Engineering a nanobody against a Bacillales DUF1033 domain-containing protein

Target sequence: MFEIIYMKADYEPWWQFEGWEQHIIEKHSFENEAEAQSYLEGKLAELRDKFPKEKRKHDKYWAFWSEKEQCFCESCDDDLQIYHGLIWSFR

Starting nanobody: QLQLVESGGGLVQAGGSLRLSCTASGSFNYIGWFRQGPGKEREFVAVIFRSDGSIYYVDSVKGRFTISRDNAKNTLYLQMNSLKSEDTAVYYCAADAYRDGDDIWYWGKGTRVTVSS

Structure prediction before any mutation:
Amino acid sequence: MFEIIYMKADYEPWWQFEGWEQHIIEKHSFENEAEAQSYLEGKLAELRDKFPKEKRKHDKYWAFWSEKEQCFCESCDDDLQIYHGLIWSFR
Amino acid sequence: QLQLVESGGGLVQAGGSLRLSCTASGSFNYIGWFRQGPGKEREFVAVIFRSDGSIYYVDSVKGRFTISRDNAKNTLYLQMNSLKSEDTAVYYCAADAYRDGDDIWYWGKGTRVTVSS
């Protein structure tokens, strides 16, 4: 079972801190690896078109962001950077 | 620009304690500690988030290490108790960075912790 996971958080997807699953926006499952790869390539193209900044780790995690997309944190009196995460997962 | 300065490292016997400090100036989502043991890759130790104060630890230090932050002084602490020889490493303070073209982390110079058996 191959999964492509899209998430949004104030941290990158490769950390996998306890409870990270609550930040998942979309999860798509595939039995066929080629179908999963095709979906992944389409999603990567979409995110690359929207966001100027990208980092990849361990061939299975991507983070996308724009410095213009930040969320104000009242307790910090400051903005927090929002990351769009994409995860390739095999179960 | 984010500036990070660590201190508090040293030599200690197994079972002992040390307290590391990091002064941090600048904006960040989260800040934490990483370590690199001899011949090993740098590994996550502990992190604290600015948004809600959430704290996460690597399993090997849970119950022994405590991360905390003094917001008034912009100082991050790592209280290390019940130290073991496998805790020997250079400890780095690190915070996320999202600058154009940069790595996503700013790192301090590190502070050496040696745990003798």

The site on the DUF1033 protein combined an aromatic patch (target Y11, W14, W15 and F17), acidic groups (target D10, E12 and D78) and a surface of strands bearing target K53, K55, W65, Q81 and Y83. Every structure here was predicted, and every effect on binding was a computational judgment rather than a measurement.

Each step was made on the best design so far, called the parent, and compared with it. Numbering is sequential along each chain and follows no antibody scheme. Residues belong to the nanobody unless marked as the target's.

1. Against the parent, the F28Y+F49A variant lost heavily on predicted affinity. F49 had rested against target D10, Y11 and F17, whereas F28 only grazed target L80. The variant could not be placed reliably on the target. Cutting a ring down to a methyl group may have left a gap at the aromatic patch, although the two changes were not separated. Neither was kept.

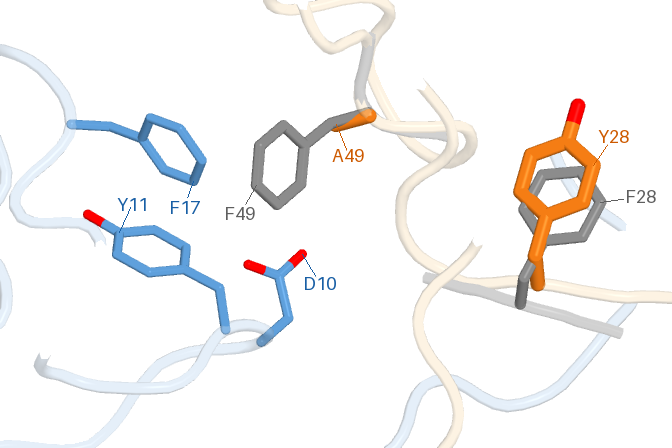
F49A and F28Y laid onto the parent's pose near target D10, Y11 and F17, with old side chains gray, new ones orange and target residues blue. Dashes in these pictures mark polar contacts in a single prediction; the text follows the consensus of the predictions, so the two can differ.

2. For Y56N+Y98W, predicted affinity declined from the parent. Y56 had lain against target F17 and E18, and Y98 against target Q81. No dependable pose emerged. Asparagine offers less packing surface and tryptophan needs more room, so either could have spoiled the fit. The parent stood.

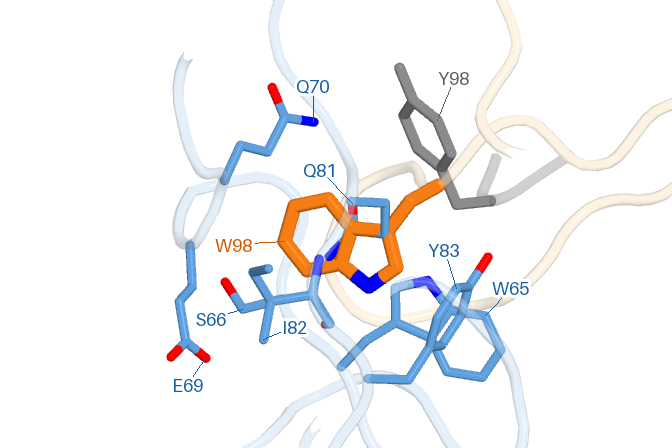
Y98W laid onto the parent's pose, near target W65, Q70, Q81 and Y83.

3. S27Y+Y98I was predicted to bind worse and was dropped. S27 had hydrogen-bonded to target D78, and Y98 had touched target Q81. The variant's placement was uncertain, but a bulky tyrosine might not reproduce serine's short-range bond, and branched isoleucine might substitute poorly for a flat ring.

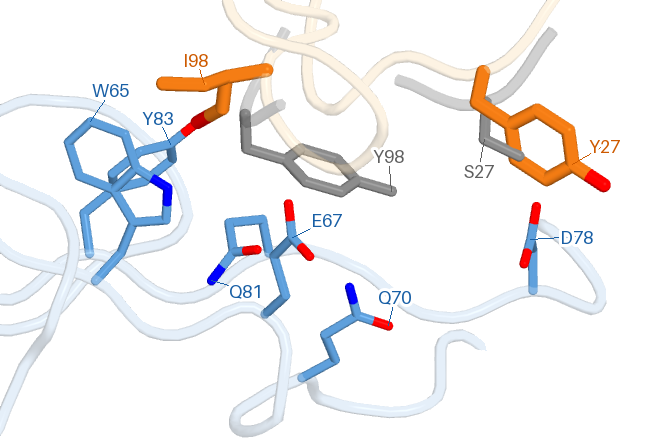
Y98I and S27Y with target W65, D78, Q81 and Y83.

4. The computed binding call for Y56R+I104L was a gain. Y56 had leaned on target F17 and E18; R56 kept the former contact and hydrogen-bonded to the backbone of target W15. Arginine can pack with its stem while donating a bond from its tip, which may suit this spot. L104 still met target W14 but exchanged target E12 and W65 for target K55. Although the salt bridge from K62 to target E18 was lost, this variant became the parent.

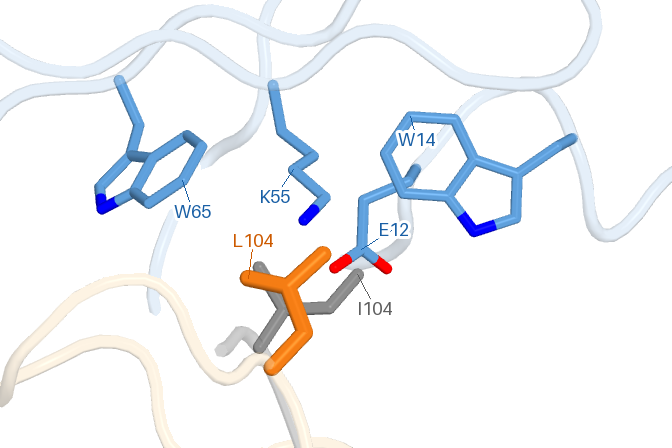
I104L with target E12, W14, K55 and W65.

5. Relative to the parent, G101Q+W105L was predicted to favor complex formation. Position 101 made no lasting target contact before or after, and L105 lay against target W15 as the tryptophan had. Nearby, F34 regained target W15 and N29 settled against target D10, while Y30 and V47 lost some packing. These contacts did not clearly explain the gain. Both changes were carried forward.

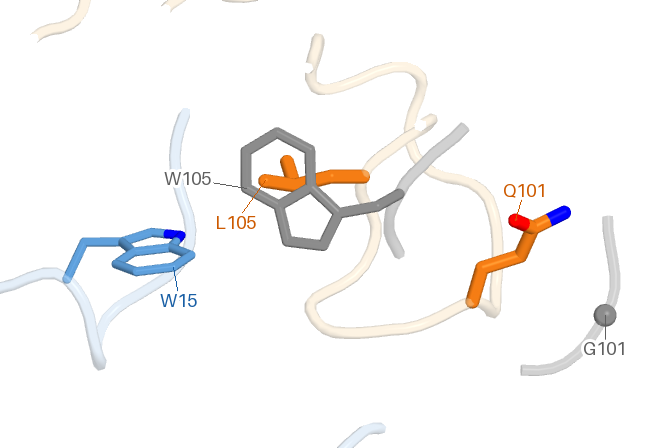
W105L and G101Q with target W15.

6. The F49R+D103S variant won on predicted affinity by a wide margin. R49 preserved the phenylalanine's packing against target Y11 and F17 and added a salt bridge to target D10, a plausible match for a spot both aromatic and acidic. Position 103 traded a salt bridge with target K57 for a backbone hydrogen bond to target K55. Y30 and V47 also recovered their packing against target W15. The credit belonged to the pair, and both entered the parent.

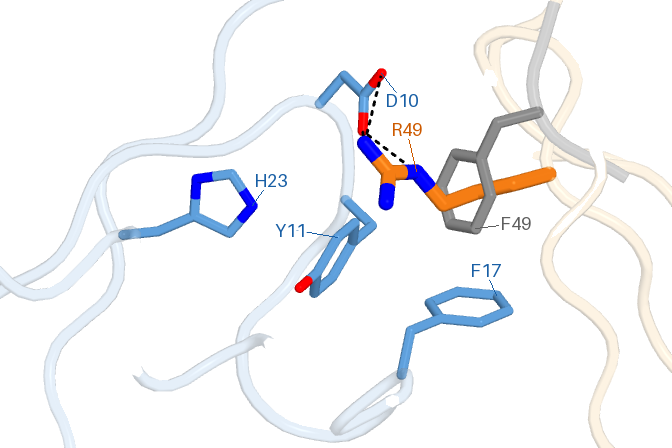
F49R with target D10, Y11, F17 and H23.

7. For S27P+R99Q, predicted affinity fell steeply. S27 had bonded to target D78, while R99 had made a backbone hydrogen bond to target K53 and rested on target E67. The variant had no trustworthy pose. Proline lacks a hydroxyl and constrains the backbone, and glutamine removes a positive charge near an acid; either may have mattered. The pair was discarded.

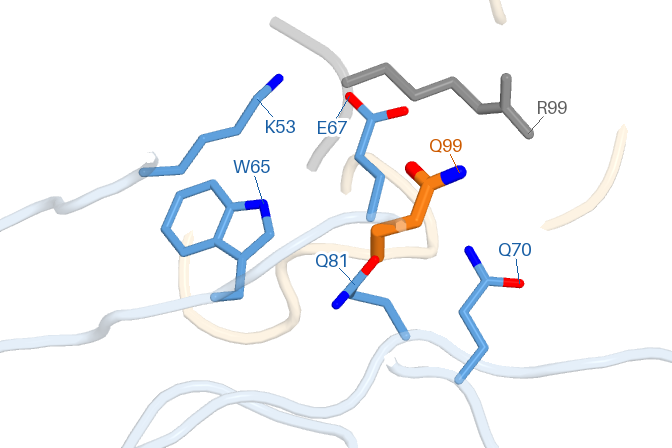
R99Q laid onto the parent's pose, near target K53, W65 and E67.

8. Y30R+A97Q was expected to bind far worse and was rejected. Y30 had nestled against target Y11, E12 and W15, hydrogen-bonding to the last two. R30 formed a salt bridge with target E12 and touched target W15 and F17, while Q97 lost alanine's backbone bond to target K55. The nanobody shifted, separating N29 from target D10. One new charge pair apparently could not replace this network.

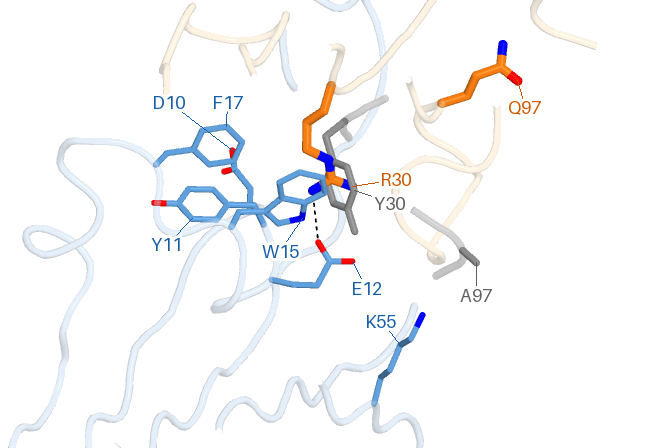
Y30R and A97Q with target Y11, E12, W15, F17 and K55.

9. The computed call for R50N+D96E was a large loss of binding. R50 had packed against target C76 and formed a salt bridge with target D78; the shorter, neutral N50 held no stable contact. E96 kept the hydrogen bond to target Y83 but brought its charge close to target E12, probably a repulsive encounter. The pose moved, and the parent was retained.

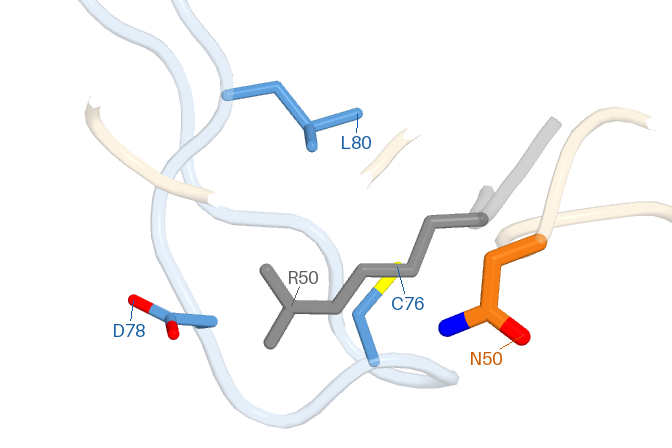
R50N with target C76, D78 and L80.

10. R56P+S103D was predicted to disfavor complex formation strongly. P56 still touched target F17 but, having no hydrogen-bond donor, gave up the bond to the backbone of target W15. Restoring aspartate at 103 reduced the backbone bond with target K55 to a glancing contact. The salt bridge from K62 to target E18 returned, seemingly without making up the difference. Neither change was kept.

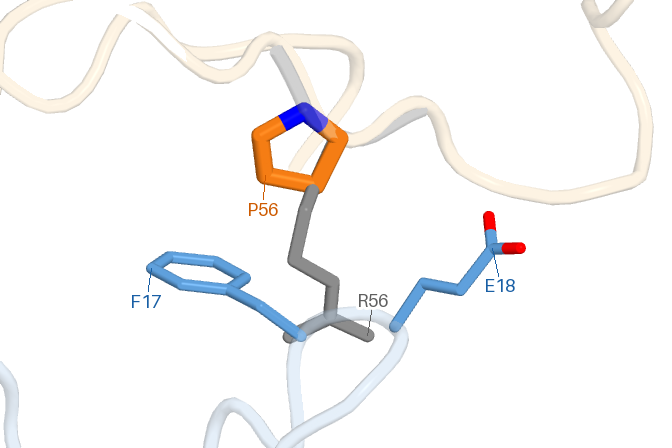
R56P with target F17 and E18, the parent laid onto the new pose.

11. The S51I+D96E variant lost badly on predicted affinity and was set aside. S51 had hydrogen-bonded to target D10 and made a backbone bond to target S75; I51 instead packed against target C76 and L80. E96 lost the bond to target Y83 and only brushed target W15. In the shifted pose, nonpolar contact appeared a poor exchange for these polar links.

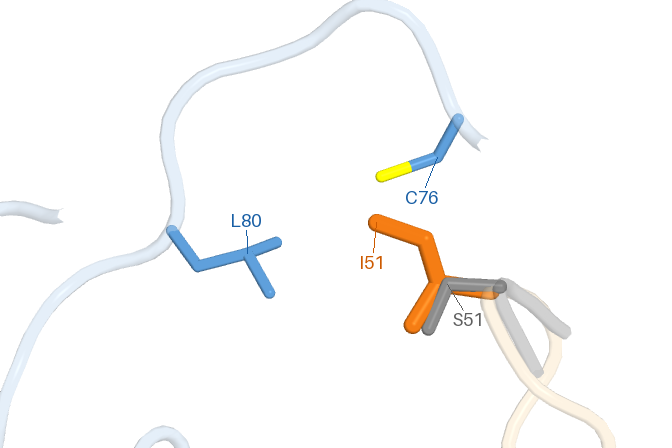
S51I with target C76 and L80, the parent laid onto the new pose.

12. For Y98F+R99S, predicted affinity dropped sharply. In the parent, Y98 made backbone bonds to target K53 and W65 and lay against target W65, Q81 and Y83. F98 retained only target Q81. S99 scarcely reached arginine's partners, target K53 and E67, and D96 lost its bond to target Y83. Removing the hydroxyl and the long neighboring side chain may have loosened the whole loop. The parent stood.

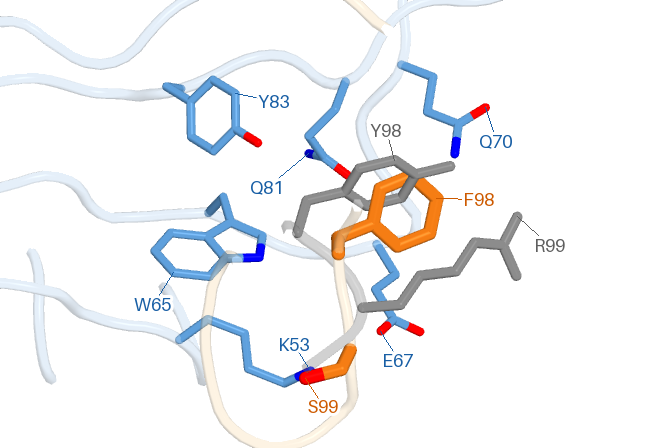
Y98F and R99S with target K53, W65, E67, Q81 and Y83.

13. R56Y+A97S was expected to bind worse and was not adopted. Tyrosine again lay on target F17 without arginine's bond to the backbone of target W15, whereas S97 preserved the backbone bond to target K55. This pointed toward position 56, although S27 also lost target D78 and a cost from A97S could not be excluded.

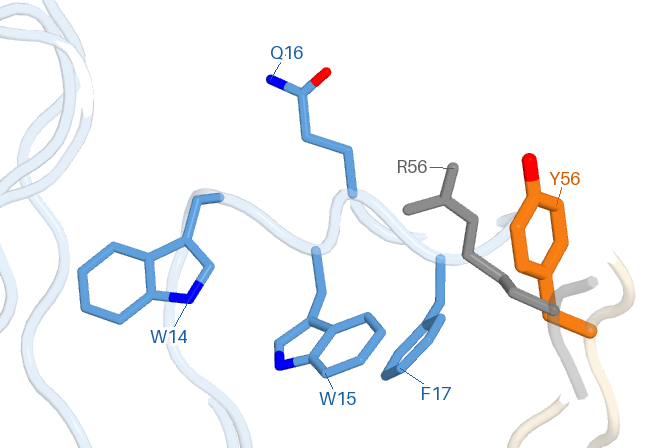
R56Y with target W14, W15, Q16 and F17.

14. The computed binding call for F28Y+S51R was a loss. Y28 lacked even the faint contact with target L80. R51 kept the backbone bond to target S75, reached target C73 and replaced serine's hydrogen bond to target D10 with a salt bridge. However, the nanobody moved, breaking the bonds from S27 to target D78 and from N29 to target Q81. Arginine may have been too large for the original arrangement. Both changes were dropped.

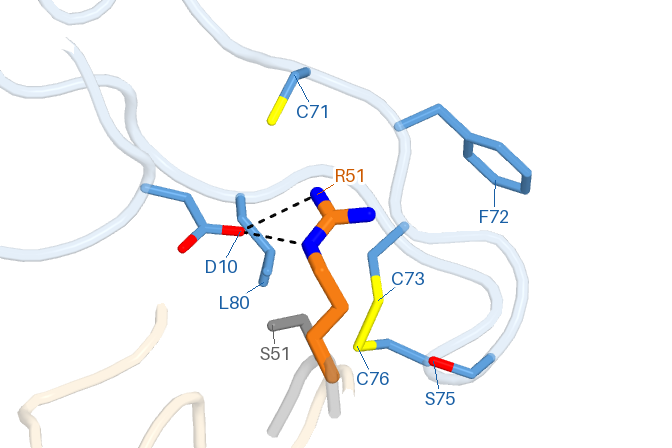
S51R with target D10, C73, S75 and C76.

15. R50L+R99K was predicted to disfavor the complex markedly. L50 still touched target C76 but could not form a salt bridge with target D78. In a shifted pose, K99 paired with that acid instead, leaving target K53 and E67. Supplying the charge from another loop apparently did not substitute for the parent's geometry, and the pair was rejected.

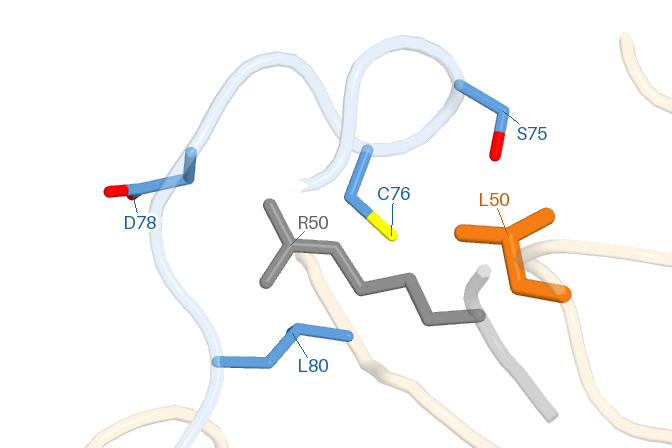
R50L with target S75, C76, D78 and L80.

16. The R56Y+L104I variant lost by a wide margin on predicted affinity. It reversed step 4: Y56 lay against target F17 and E18 without the backbone bond to target W15, and V47 lost its packing on that tryptophan. I104 touched target W14 and K55 just as leucine had, so the contacts did not fully explain the size of the loss. R56 and L104 stayed.

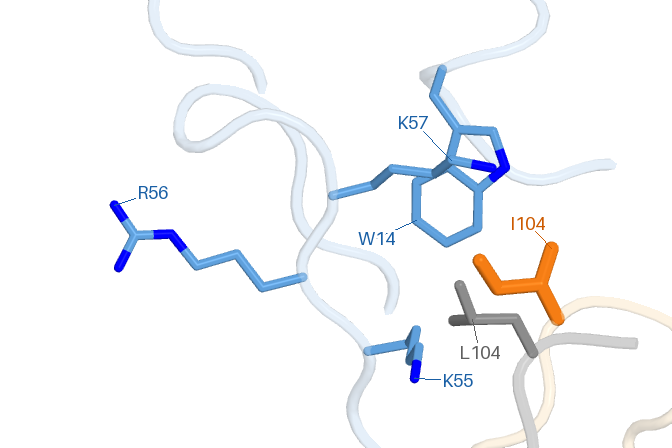
L104I with target W14, K55 and K57.

17. For F28Y+D96F, predicted affinity declined greatly. F28 had only skimmed target L80, but D96 had hydrogen-bonded to target Y83. No reliable pose was found. Phenylalanine could not supply that bond and may have crowded the site, though F28Y was never tested alone. The parent was unchanged.

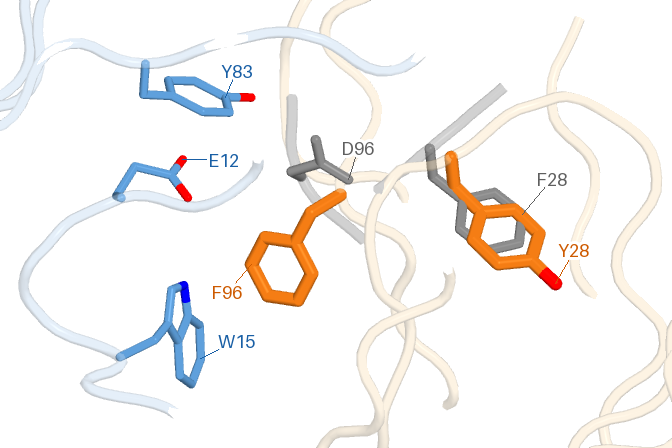
D96F and F28Y with target E12, W15 and Y83.

18. N29H+L104S was expected to bind much worse and was discarded. N29 had bonded to the backbones of target D10 and Q81, linking two parts of the site; H29 kept only the packing against target L80. S104 lost target W14 and hardly reached target K55. A precise polar fit and a nonpolar contact were removed together, and both may have contributed.

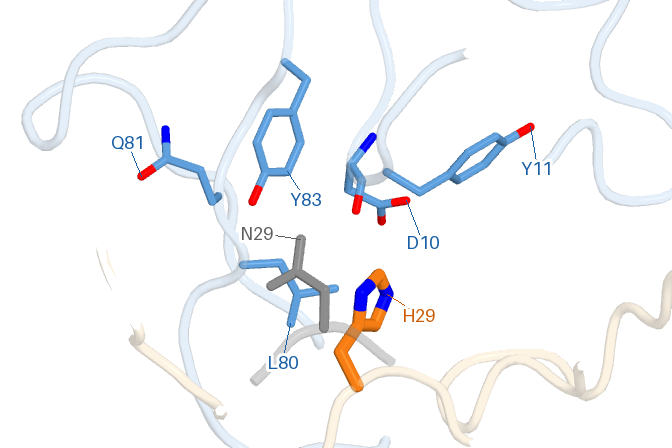
N29H with target D10, Y11, L80 and Q81.

19. Y30N+Y98R was predicted to disfavor complex formation strongly. N30 touched only target F17, abandoning tyrosine's contacts with target Y11, E12 and W15. R98 left the strands around target W65 for a salt bridge with target D78 and a bond to the backbone of target D79. As in step 8, a new charge pair in a displaced pose seemed unable to compensate for lost aromatic contacts. Neither change was kept.

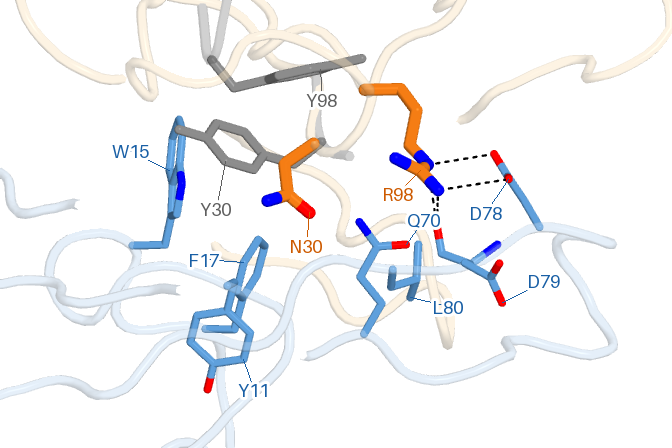
Y98R and Y30N with target Y11, W15, F17, D78 and D79, the parent laid onto the new pose.

The best design came from step 6. It carried F49R+Y56R+G101Q+D103S+I104L+W105L, had a confidently modelled interface and was predicted to bind far better than the start.

Final nanobody: QLQLVESGGGLVQAGGSLRLSCTASGSFNYIGWFRQGPGKEREFVAVIRRSDGSIRYVDSVKGRFTISRDNAKNTLYLQMNSLKSEDTAVYYCAADAYRDQDSLLYWGKGTRVTVSS

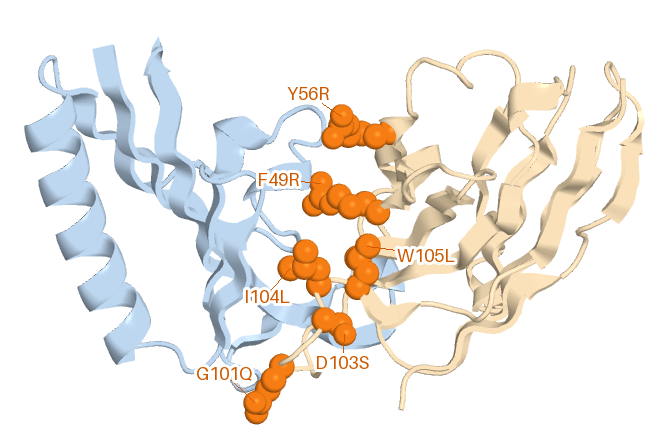
The whole final complex, with the target pale blue, the nanobody pale orange and side chains that differ from the start as orange spheres.

Because changes came in pairs, the preferences of single positions remain inferences. At the aromatic patch, the predictions favored side chains that both packed and made polar bonds: tyrosine at 30 against target Y11, E12 and W15, arginine at 49 beside target D10 and F17, and arginine at 56 reaching the backbone of target W15. Leucine at 104 covered target W14. Around target D10 and D78, they favored arginine at 50 and compact polar residues, namely S27, N29 and S51. Along the strands, they favored D96, A97, Y98, R99 and S103, in a loop attached largely through backbone hydrogen bonds to target K53, K55 and W65. Q101 and L105 were favored together, for no clear structural reason.

The predictions argued against removing the tyrosines at 30 and 98, shortening the interface arginines, enlarging the small polar residues at 27, 29, 51 and 96, and placing proline where a side chain had donated a hydrogen bond. A new salt bridge accompanied a predicted gain where the existing pose and packing survived, and a loss wherever the nanobody shifted.